Side-chain swaps in a minibinder against bacterial gluconokinase

A glycine sits in the loop between a helix and a strand of bacterial gluconokinase, the target, and with no side chain it leaves its backbone open to a partner. Around it lie hydrophobic patches and several acidic side chains, which a 68-residue helical minibinder faces with its first and third helices. Every structure and outcome here reflects a prediction model's reading of the interface, and none is a laboratory measurement.

Target sequence: MSTKPHTRPATPTHLVVMGVSGCGKSTIGMLLADRTGALFIDADDLHPEANVEKMRAGTPLDDEDRAPWLAEVRDTMSAIADAGGSSVIACSALRQTYREVLAHAVGRVRFVHLDVPAEVLAGRVEARADHFMPASLVTSQLATLETLGDDEDGVVVPMTGDPDAVTTAALAALAGQR

Starting binder sequence: MSRVEILRRALKSMVKWFERNLGQAAEDLKEEVKAVVADPDISVEDLREFFREQLEELQEIYQERRAQ

Each variant makes one swap in the current lead, initially the starting binder, and is compared with that lead.

1. The first variant changes glutamine 59 to methionine in the binder's third helix, where the amide hydrogen-bonds to the backbone of target Gly37. The swap is predicted to impair binding severely, and the variant cannot be placed reliably on the target. Methionine has similar reach but no hydrogen-bond donor, so a backbone group probably loses its partner.

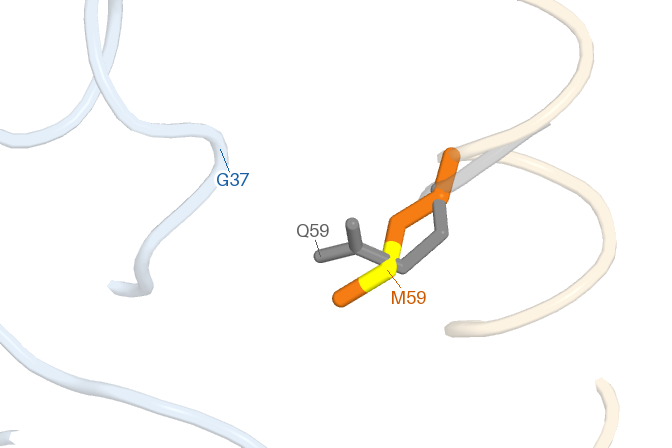
Glutamine 59 to methionine, laid onto the earlier pose near Gly37, with the old side chain gray, the new one orange and target residues blue. Each close-up shows one of several predicted models, with close polar atoms joined by dashes; the text goes by what most predictions agree on, which may be fewer bonds.

2. In the first helix, a swap of leucine 7 to arginine replaces a residue that only grazes target Ala79. This variant is expected to be a far weaker binder, with no dependable binding geometry. So faint a contact hardly explains the loss; the leucine may support the binder's own core, where a charge would fit poorly.

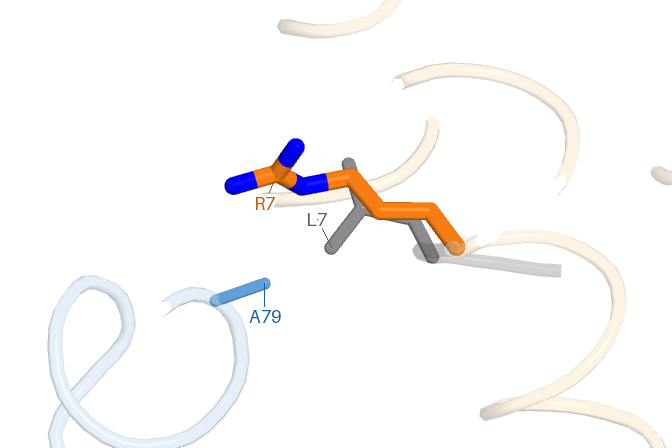
Leucine 7 to arginine, laid onto the earlier pose beside target Ala79.

3. Next comes tyrosine 62 to tryptophan. The tyrosine lies against target Arg35, Thr36 and Gly37 and hydrogen-bonds to the Arg35 backbone. By the score the variant is greatly inferior, and its placement is uncertain. The larger indole lacks the hydroxyl and may be unable to cover this helix end while also reaching its backbone.

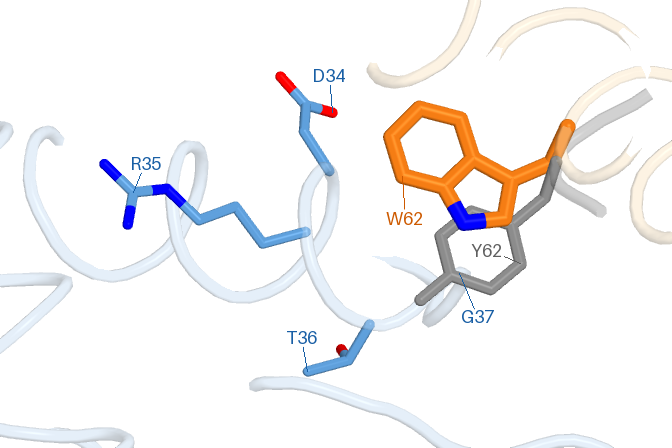
Tyrosine 62 to tryptophan, laid onto the earlier pose with target Asp34, Arg35, Thr36 and Gly37.

4. Changing arginine 20 to tyrosine alters a first-helix residue that rests on target Met30 and forms a salt bridge with Asp34. The swap is predicted to diminish binding sharply, and no trustworthy complex emerges. A ring might still cover the methionine, but the aspartate loses its countercharge, which is the likely cost.

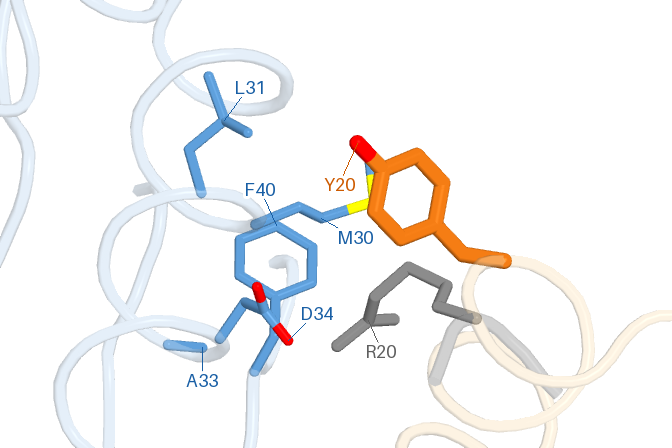
Arginine 20 to tyrosine, with target Met30, Ala33, Asp34 and Phe40.

5. At the start of the first helix, serine 2 to arginine replaces a residue with no consistent target contact. The swap is predicted to boost binding, and the variant becomes the current lead. Arg2 forms salt bridges with target Glu72 and Asp75, lying against the latter. Binder Arg9 now pairs with Glu72 and hydrogen-bonds to Thr76, and binder Asn21 settles against Asp34, while binder Met1 leaves Glu72. A long cationic side chain appears to complement an acidic patch that serine could not reach.

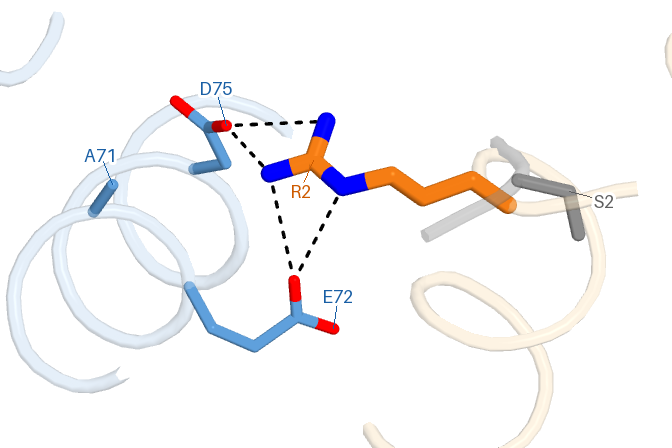
Serine 2 to arginine, with target Ala71, Glu72 and Asp75.

6. With Arg2 in place, this variant changes asparagine 21 to glutamate. The asparagine touches and hydrogen-bonds to target Asp34. A much weaker binder is expected, and the model finds no convincing arrangement for it. Exchanging a donor for a negative charge beside an aspartate plausibly turns attraction into repulsion.

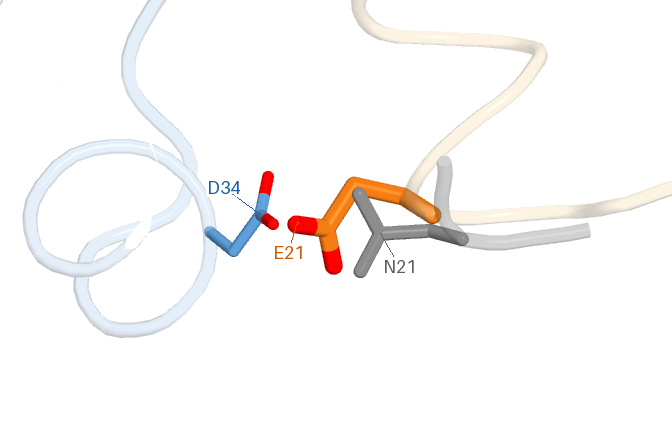
Asparagine 21 to glutamate, laid onto the earlier pose beside target Asp34.

7. Midway along the first helix, serine 13 to leucine replaces a hydroxyl that bonds to the backbone of target Phe40. The variant is far inferior by the score. Leu13 meets target Ile41 and Leu46, and the binder shifts: its Lys16 pairs with Asp45 and its Trp17 reaches Met30 and Leu39. Meanwhile, binder Arg2 no longer lies against Asp75, and binder Ile6 and Arg9 lose Thr76. In this lead, the added bulk seems to displace the helix at a cost the new contacts do not repay.

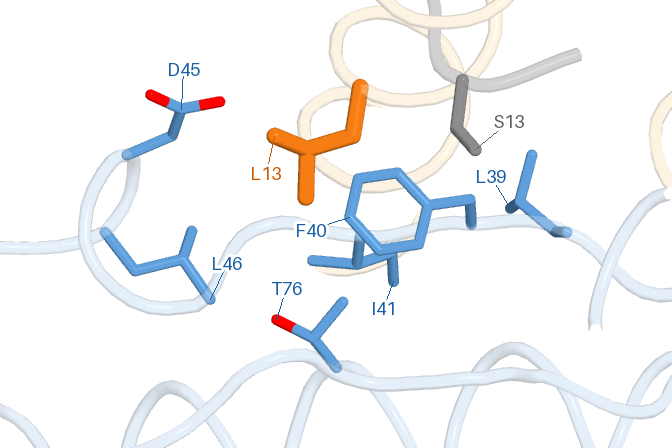
Serine 13 to leucine, with target Leu39, Phe40, Ile41, Asp45, Leu46 and Thr76.

8. The third helix receives a swap of leucine 55 to isoleucine, at a position touching target Ala83 and Gly85. This is predicted to improve binding, and the variant takes over as the current lead, carrying Arg2 and Ile55. The isoleucine keeps those neighbours and adds target Leu39. Branching nearer the backbone probably fits this hydrophobic patch more snugly at the same volume.

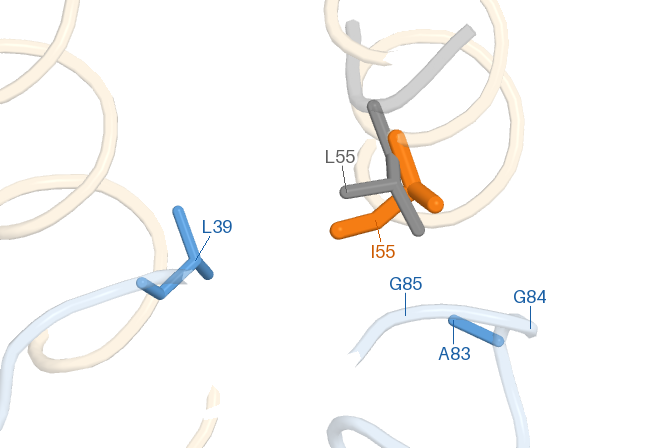
Leucine 55 to isoleucine, with target Leu39, Ala83, Gly84 and Gly85.

9. Target Leu39 also supports binder Met14, and this variant changes methionine 14 to valine. Binding is predicted to diminish greatly, with no reliable docking. Valine is likely too short to reach the leucine, and it is also less favorable in a helix.

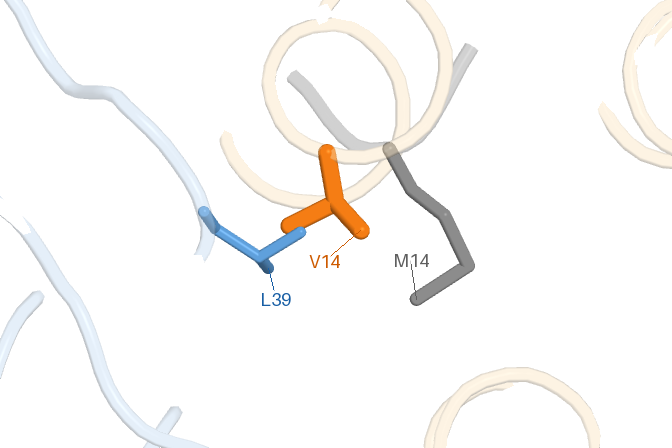
Methionine 14 to valine, laid onto the earlier pose beside target Leu39.

10. A swap of tryptophan 17 to phenylalanine shrinks a ring that covers target Gly37 and hydrogen-bonds to the Ala33 backbone. The variant is expected to be a weaker binder. Phe17 still covers the glycine but makes no hydrogen bond, and binder Arg9 loses its bond to Thr76. The missing indole NH is the most direct explanation.

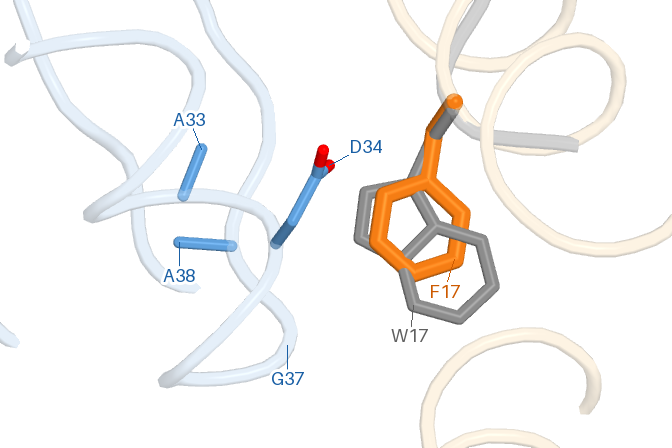
Tryptophan 17 to phenylalanine, with target Ala33, Asp34, Gly37 and Ala38.

11. At the binder's C-terminus, glutamine 68 to phenylalanine alters a residue with no lasting hold on the target. The swap is predicted to impair binding heavily. Phe68 finds no steady partner either, while the bond from binder Arg9 to Thr76 and the contact of binder Ala10 with Ile80 disappear. These distant changes do not readily account for so large an effect.

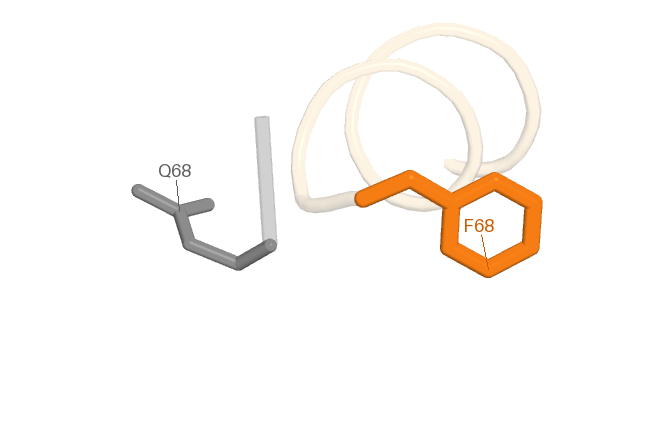
Glutamine 68 to phenylalanine, with the old binder laid onto the new pose and no target residue near enough to draw.

12. This variant changes arginine 20 to serine, replacing the side chain that lies across target Met30 and Asp34 and pairs with the aspartate. It is far inferior by the score, and its position on the target is unresolved. Serine and tyrosine differ widely in size but are both neutral, which suggests that the charge matters here.

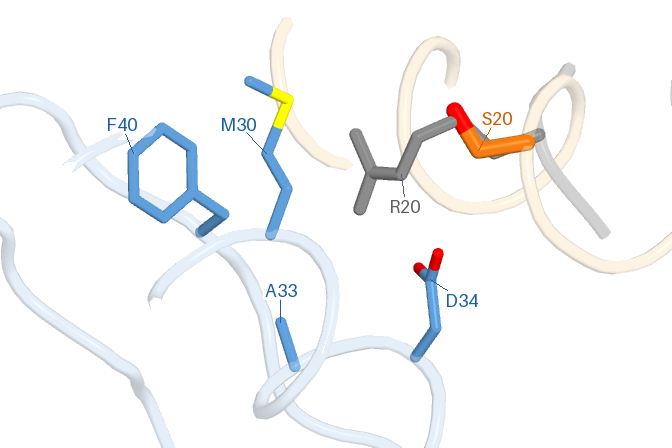
Arginine 20 to serine, laid onto the earlier pose with target Met30, Ala33, Asp34 and Phe40.

13. In the third helix, valine 44 to alanine trims a residue that makes no regular target contact. Predicted binding is essentially unchanged, and the current lead stays. Ala44 likewise stays clear of the target. Binder Arg9 again loses its bond to Thr76, so that bond alone is unlikely to explain the earlier declines.

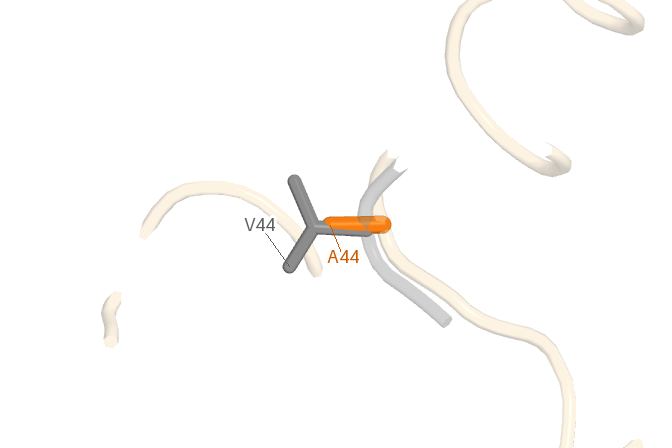
Valine 44 to alanine, with no target residue near enough to draw.

14. The swap of serine 13 to leucine returns, now alongside Ile55, again replacing the hydroxyl bonded to the target's Phe40 backbone. The variant is about level by the score and is not carried forward. Leu13 now lies against target Leu39, Phe40 and Ile41, while binder Ala10 loses Ile80 and binder Ile55 loses Leu39. Here the new hydrophobic contacts may offset the losses, so the swap's cost seems to depend on how the surrounding residues let the leucine settle.

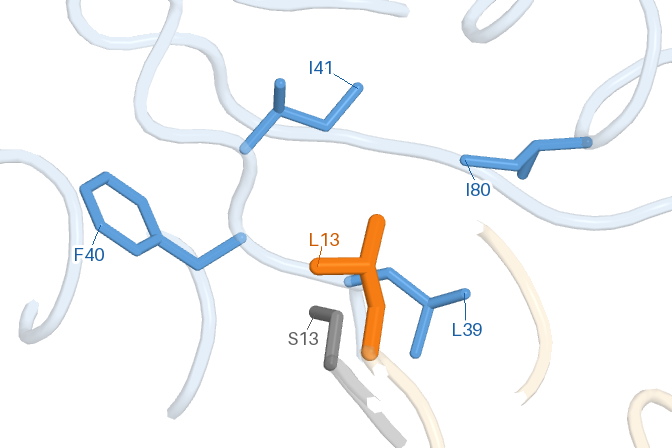
Serine 13 to leucine, with target Leu39, Phe40, Ile41 and Ile80.

15. Changing leucine 58 to lysine affects a third-helix residue resting on target Gly37. The variant is expected to be a far weaker binder and cannot be positioned with confidence. The glycine offers no countercharge, so a lysine tucked against it would probably shed water for little return.

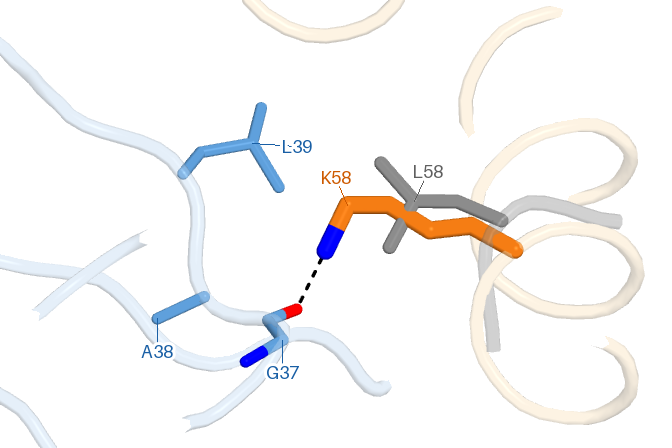
Leucine 58 to lysine, with target Gly37, Ala38 and Leu39.

16. Late in the third helix, arginine 66 to tryptophan replaces a residue that just brushes target Asp34 and Arg35. The swap is predicted to leave binding about the same and is not kept. Trp66 makes no persistent target contact, suggesting that this position lies at the margin of the interface.

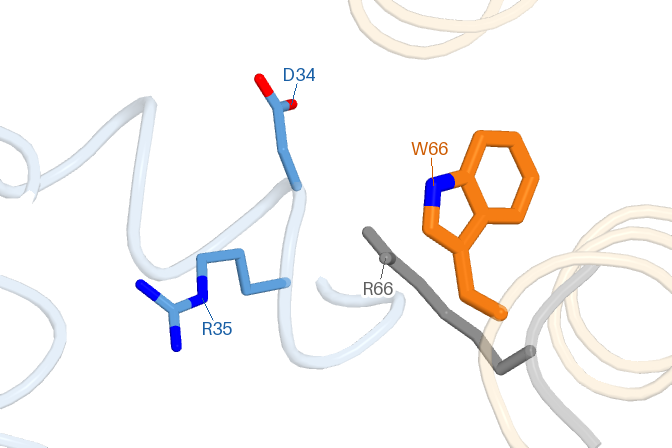
Arginine 66 to tryptophan, with target Asp34 and Arg35.

The best design overall is variant 8, which combines serine 2 to arginine with leucine 55 to isoleucine. It is far superior to the start by the score, and its interface is predicted with confidence.

Final binder sequence: MRRVEILRRALKSMVKWFERNLGQAAEDLKEEVKAVVADPDISVEDLREFFREQIEELQEIYQERRAQ

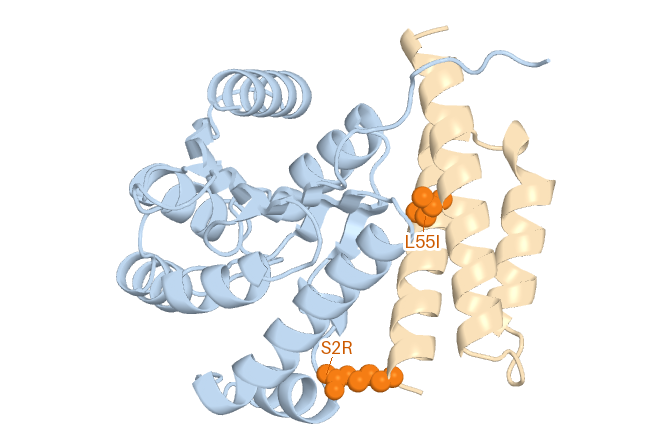
The whole final complex, with the target pale blue, the binder pale orange and the side chains that differ from the start as orange spheres.

The predictions favor a binder that meets the target's acidic residues with positive charges and hydrogen-bond donors. Binder Arg2 and Arg9 pair with Glu72, while binder Arg20 and Asn21 engage Asp34. Between these ends, the hydrophobic surface around target Leu39, Ile80 and Ala83 suits the binder's long Met14, branched Ile55 and aromatic Phe51, although the last was never varied. Target Gly37 is covered by binder Trp17, Leu58 and Tyr62. The surrounding target backbone calls for well-placed polar groups: in the final model, binder Trp17 bonds to Ala33, Tyr62 to Arg35, Ser13 to Phe40, and Gln59 to Gly84 in place of its initial partner, Gly37.

The predictions argue against a neutral residue at binder position 20, an acid at 21, a positive charge at 7 or 58, a short side chain at 14, and the loss of hydrogen-bonding groups at 17, 59 or 62. Leucine at 13 at best breaks even. Positions 44 and 66 tolerate the swaps tried, but phenylalanine at 68 is disfavored, so a lack of target contact does not guarantee that a position is free to change.